An arginine projected from a helix at the centre of the site, flanked on one side by a histidine and on the other by a hydrophobic surface of leucine, isoleucine and tryptophan side chains. The target was a DUF4406 domain-containing protein from Arachnia propionica, and the binder an 83-residue minibinder of three helices. All structures and outcomes described here were computed, and none was measured in an experiment.

Target sequence: MPGRGGGAVSAPILYIAGPITGIKNHGRRFERAAMELATAGCNTLNPARNLPKANPGLTSGLVSRMFPTWHDWMRAGLAQLIEADGVALLPGWEDSEGASWERRIAEEVLAIPALPIVDWVRLGGRLPEPSEGVRQ

Starting binder: SLYKRLKARGFSPREILSLIVDGSDKADAALNNEENAEIAAIRANATDDDDAERQIAAVRARYDRKFERVFRRFVRLLSAIFE

Each round made two replacements in the binder and was judged against the parent sequence, the best design up to that point.

## Round 1: positions 14 and 75

R14→L + V75→A removed a helix 2 arginine that hydrogen-bonded to the backbone of target I82 and A84 and lay against I82 and L110, along with a helix 3 valine grazing target W70 and W101. The pair was expected to hurt binding severely. No reliable pose emerged, so the cause stayed uncertain, although leucine cannot supply arginine's side-chain hydrogen bonds.

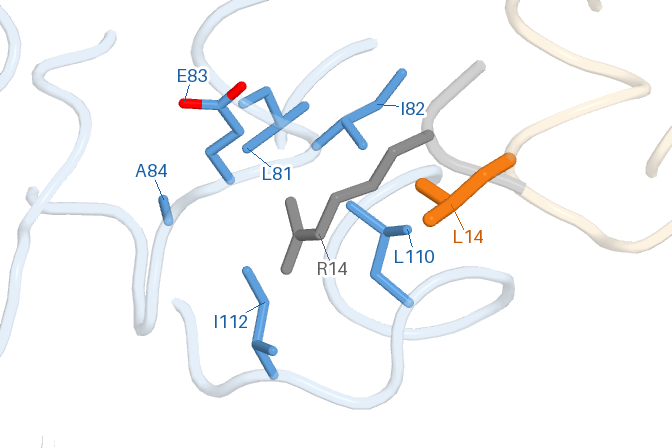
Binder R14→L near target I82, A84 and L110, with the old side chain gray, the new one orange and target residues blue. In every panel, a dashed line is a polar contact in that particular model; a bond that most other predictions lack is treated as absent in the text.

## Round 2: positions 60 and 82

R60→F + F82→L altered helix 3, where the arginine bonded to the backbone of target S60 and the phenylalanine covered target W101, R104, I105, E108 and V109. Predicted binding hardly moved. F60 met target S60, L62 and R65, while L82 kept all the old partners but V109, suggesting that this patch did not require a ring.

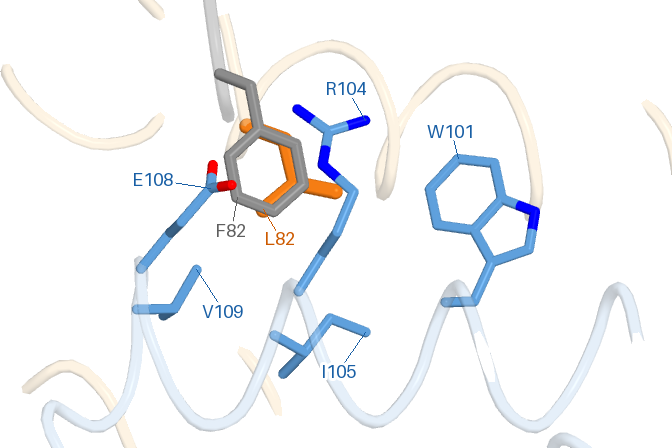
Binder F82→L with target W101, R104, I105, E108 and V109.

## Round 3: positions 17 and 18

In L17→A + S18→D, the leucine had nestled among target I82, I105, V109 and L110, and the serine had brushed I82. This was expected to hurt greatly, and the complex could not be modelled with confidence. Lost hydrophobic bulk, a charge beside a nonpolar patch, or both may have been responsible.

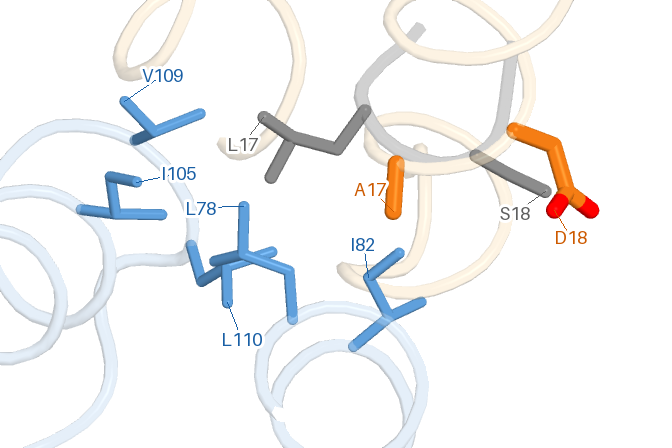
Binder L17→A + S18→D, laid onto the parent's pose, near target I82, I105, V109 and L110.

## Round 4: positions 14 and 71

R14→H + F71→L replaced the backbone-bonding arginine and a helix 3 ring resting against target W70 and H71. The pair was expected neither to help nor to hurt. H14 still touched target I82 and L110, and L71 lay against target H71 and R75. The arginine's hydrogen bonds were apparently dispensable here.

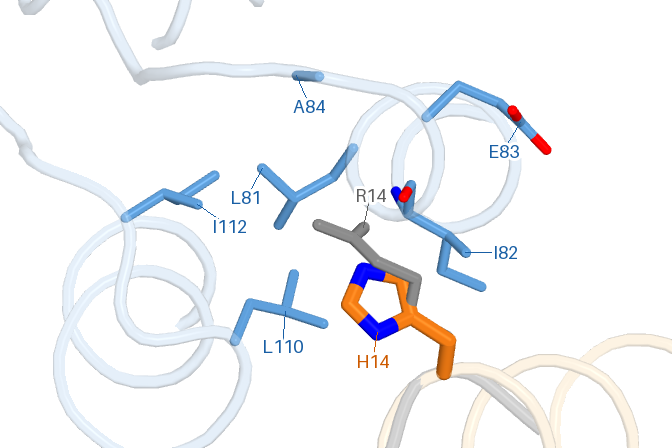
Binder R14→H near target I82, A84 and L110.

## Round 5: positions 25 and 71

D25→T + F71→K removed a salt bridge to target R75 and the ring beside target W70 and H71. Together they were expected to help, and the variant became the parent sequence. T25 only skimmed target R75, K71 stayed against target H71, and binder S24 gained a hydrogen bond to R75. These contacts did not clearly explain the gain.

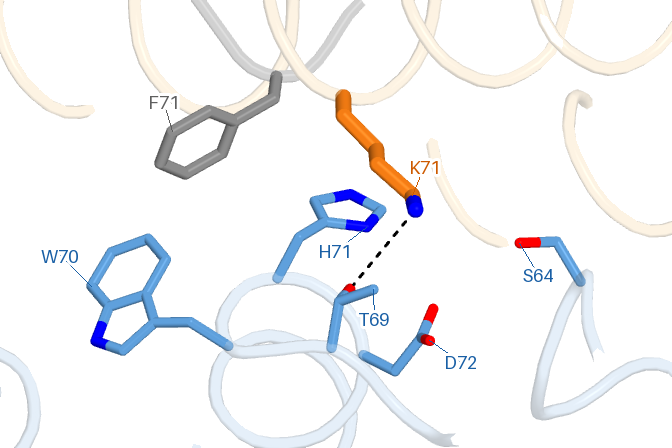
Binder F71→K near target W70, H71 and D72.

## Round 6: positions 14 and 79

R14→Q + S79→G exchanged the arginine, now bonded to the backbone of target I82, and a serine at the edge of target W101. No real change in binding was predicted. Glutamine, like histidine, retained contact with target I82 and L110, so a positive charge seemed unnecessary.

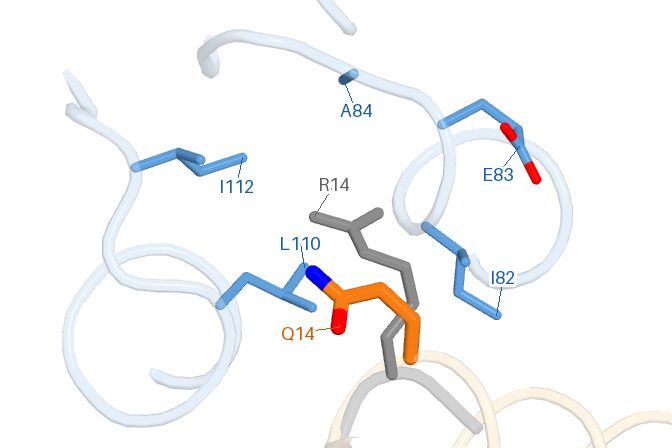
Binder R14→Q near target I82, A84 and L110.

## Round 7: positions 64 and 75

Before D64→Q + V75→K, the aspartate formed a salt bridge with target R65 and the valine just reached target W70. The expected effect was neutral. Q64 found no stable partner, whereas K75 lay along W70 and paired with target E97. One salt bridge may have offset the other.

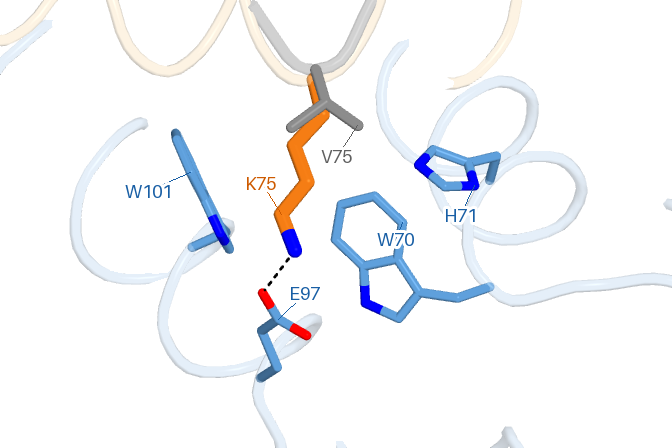
Binder V75→K with target W70, E97 and W101.

## Round 8: positions 14 and 24

R14→K + S24→E changed the arginine at target I82 and L110 and a serine hydrogen-bonded to target H71 and R75. This combination was expected to hurt. K14 touched only I82, and E24 rested against R75 without forming a salt bridge. Glutamate may have been too long to reproduce the serine's bonds, though neither replacement was tried alone.

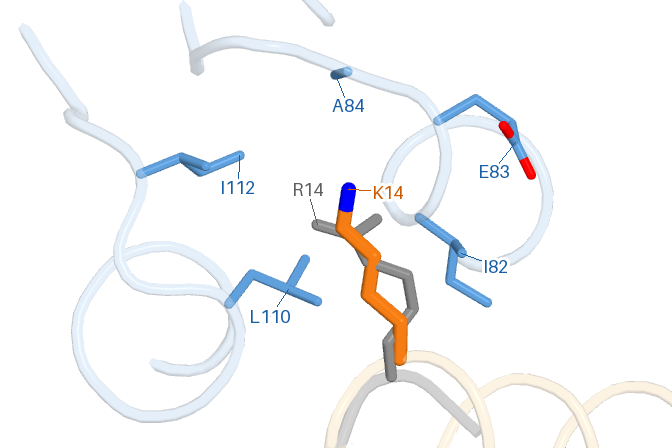
Binder R14→K near target I82, A84 and L110.

## Round 9: positions 28 and 71

D28→M + K71→F took away an aspartate that paired with target R75, close to the like charge of target D72, and a lysine touching target H71. The prediction was that these would hurt badly, with no dependable pose. Because F71 had been workable at the start, suspicion fell on D28→M: with D25 already gone, it removed the remaining salt bridge to R75.

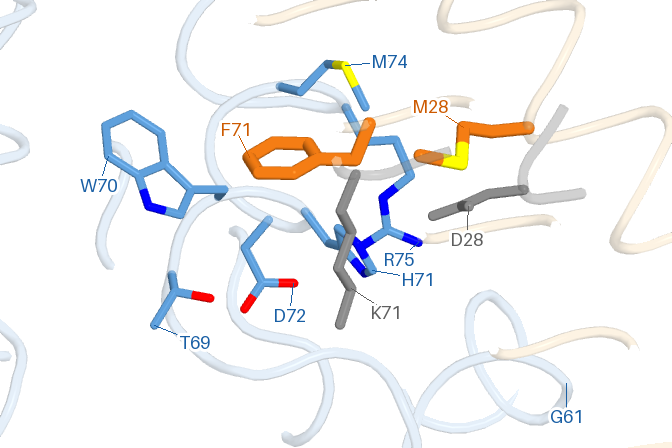
Binder D28→M + K71→F near target H71, D72 and R75.

## Round 10: positions 63 and 67

Y63→R + F67→Y involved a tyrosine in glancing contact with target R65 and a phenylalanine against target S64 and R65. Modelled binding stayed level. R63 remained peripheral and Y67 shifted to target N55 and P56, suggesting that these loops allowed several arrangements.

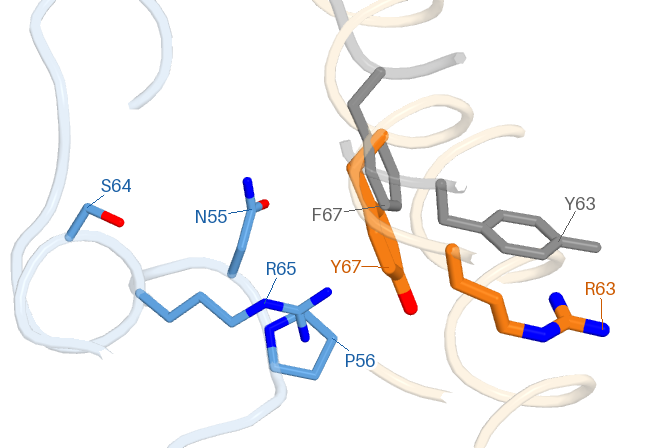
Binder F67→Y + Y63→R near target N55, P56, S64 and R65.

## Round 11: positions 7 and 36

K7→L + N36→D replaced a helix 1 lysine with no lasting target contact and an asparagine grazing target L58. They were expected to make little difference. Neither new side chain engaged the target steadily, which probably explained the indifference.

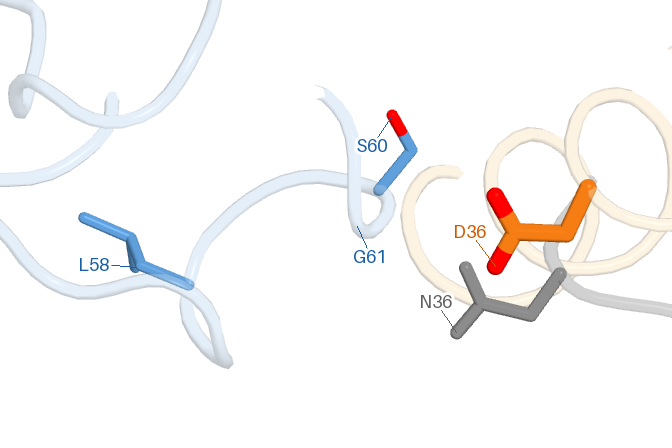
Binder N36→D near target L58, S60 and G61.

## Round 12: positions 71 and 74

K71→Q + F74→Q changed the lysine at target H71 and a ring set among target H71, M74, R75 and L78. The pair was expected to hurt heavily and gave no trustworthy pose. Position 71 had accepted varied side chains, so losing the central hydrophobic ring was the likelier cause.

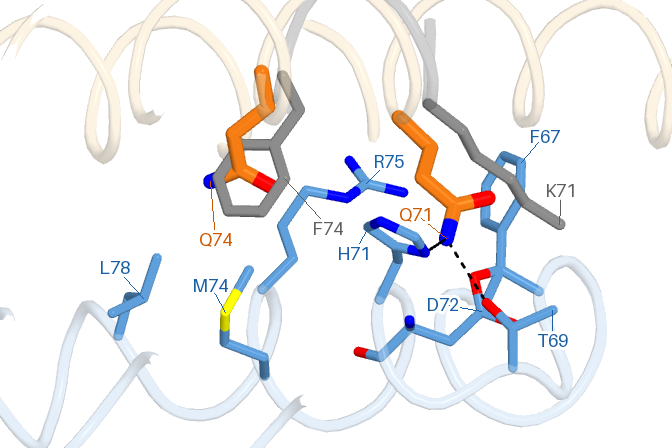
Binder F74→Q + K71→Q near target H71, M74, R75 and L78.

## Round 13: positions 32 and 40

N32→Y + A40→L enlarged two helix 2 residues, an asparagine skimming the target loop from L58 to G61 and an alanine with no steady partner. The change was expected to help and was carried forward. Y32 hydrogen-bonded to target K53 and lay against K53 and R65, while L40 remained unengaged. The tyrosine's reach plausibly accounted for the gain.

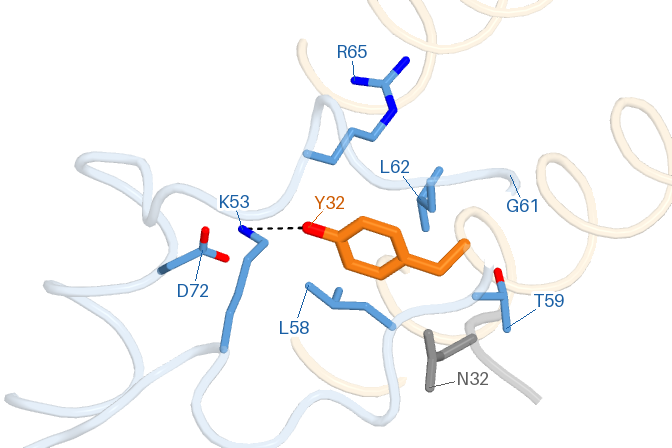
Binder N32→Y near target K53, L58, G61 and R65.

## Round 14: positions 32 and 74

Y32→N + F74→Y withdrew the tyrosine from target K53 and R65 and added a hydroxyl to the ring touching target H71, M74 and L78. Together these were expected to hurt considerably. N32 reached only target N55, and Y74 only target R75. Losing the loop contacts and displacing the ring from its nonpolar seat could both have contributed.

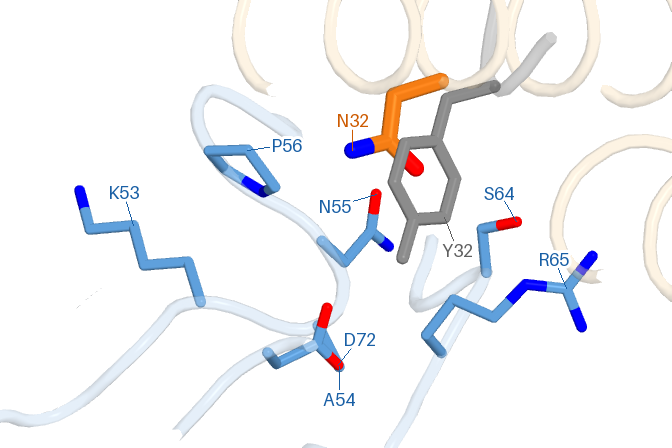
Binder Y32→N near target K53, N55 and R65.

## Round 15: positions 13 and 71

P13→F + K71→I replaced a helix 2 proline against target V109 and the lysine against target W70 and H71. By prediction, they hurt greatly. Both new residues kept those partners, but binder Y3 left V109, and binder R14 and Y32 lost hydrogen bonds to target A84 and K53. The bulkier F13 may have shifted the binder, although the contacts did not settle this.

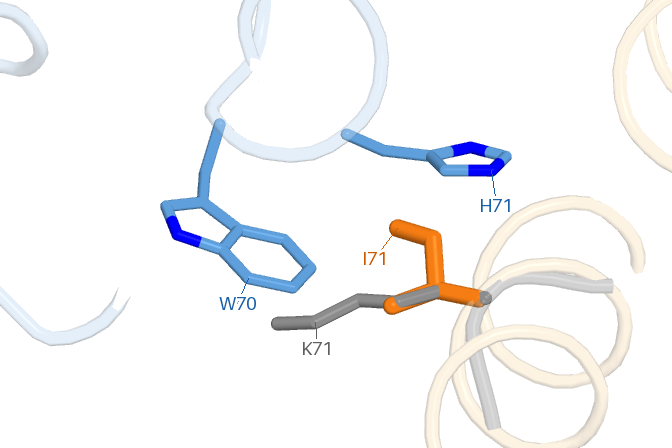
Binder K71→I with target W70 and H71.

## Round 16: positions 3 and 75

With Y3→R + V75→L, a helix 1 tyrosine on target V109 and the valine on target W70 were exchanged. Binding was expected to be much as before. R3 only brushed target E108 and V109, while L75 spanned target W70 and W101, so small losses and gains may have cancelled.

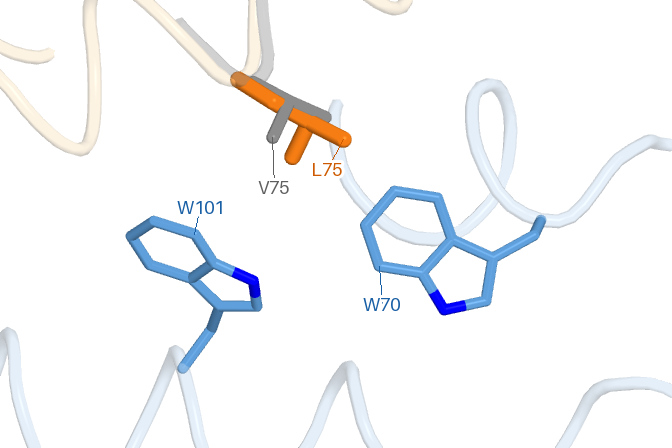
Binder V75→L with target W70 and W101.

## Round 17: positions 71 and 79

K71→D + S79→A reversed the charge beside target W70 and H71 and trimmed the serine bordering target W101. The pair was expected to help greatly, and it became the parent sequence. D71 hydrogen-bonded to target H71 and formed a salt bridge with target R75, while binder D28 gained one with target K53. A79 stayed marginal, so charge complementarity at position 71 was the likelier explanation, though alanine may also have steadied the helix.

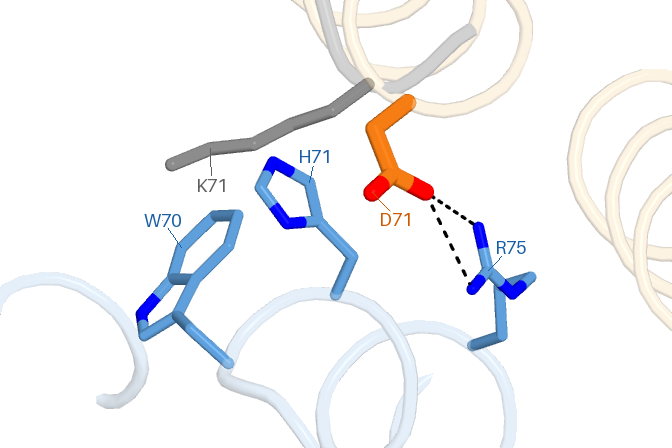
Binder K71→D with target W70, H71 and R75.

## Round 18: positions 14 and 78

R14→S + L78→A shortened the arginine at target I82 and L110 and a helix 3 leucine lying against target L78 and W101. Doing so was expected to hurt substantially. S14 scarcely reached its former partners, and A78 retained only W101. Both side chains were probably too short to cover the hydrophobic surface.

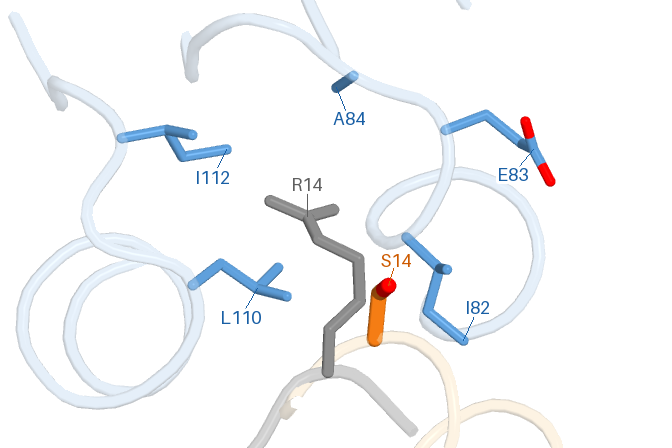
Binder R14→S near target I82, A84 and L110.

## The resulting design

The best design came from round 17 and differed from the start by D25→T + N32→Y + A40→L + F71→D + S79→A. It was predicted to bind far better than the starting binder, with a confidently modelled interface.

Final binder: SLYKRLKARGFSPREILSLIVDGSTKADAALYNEENAEILAIRANATDDDDAERQIAAVRARYDRKFERVDRRFVRLLAAIFE

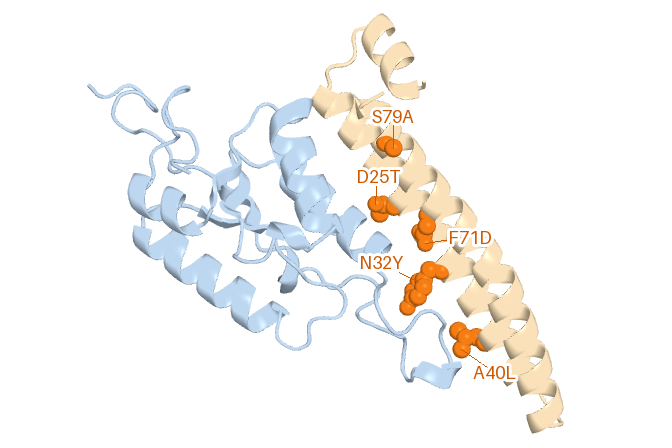
The whole final complex, with the target pale blue, the binder pale orange and side chains that differ from the start as orange spheres.

Because replacements came in pairs, preferences at single positions remained inferences. The predictions favored a hydrophobic core of binder L17, F74, L78 and a phenylalanine or leucine at 82, covering target M74, L78, I82, W101, I105 and L110. Around target R75 they favored aspartates at binder positions 28 and 71 and a small hydrogen-bonding serine at 24. Toward the target loops they favored binder Y32 against K53 and R65, with binder E35 and D64 also pairing with R65 in the final model. Binder position 14 accepted arginine, histidine or glutamine, each touching both target I82 and L110, while positions 3, 7, 60, 63 and 67 appeared tolerant.

The predictions disfavored designs that shrank binder L17 or L78 to alanine, added polarity at 74, or gave up P13, S24 or D28. They pointed toward a binder that kept the nonpolar patch covered and offered negative charge to the arginine beside it.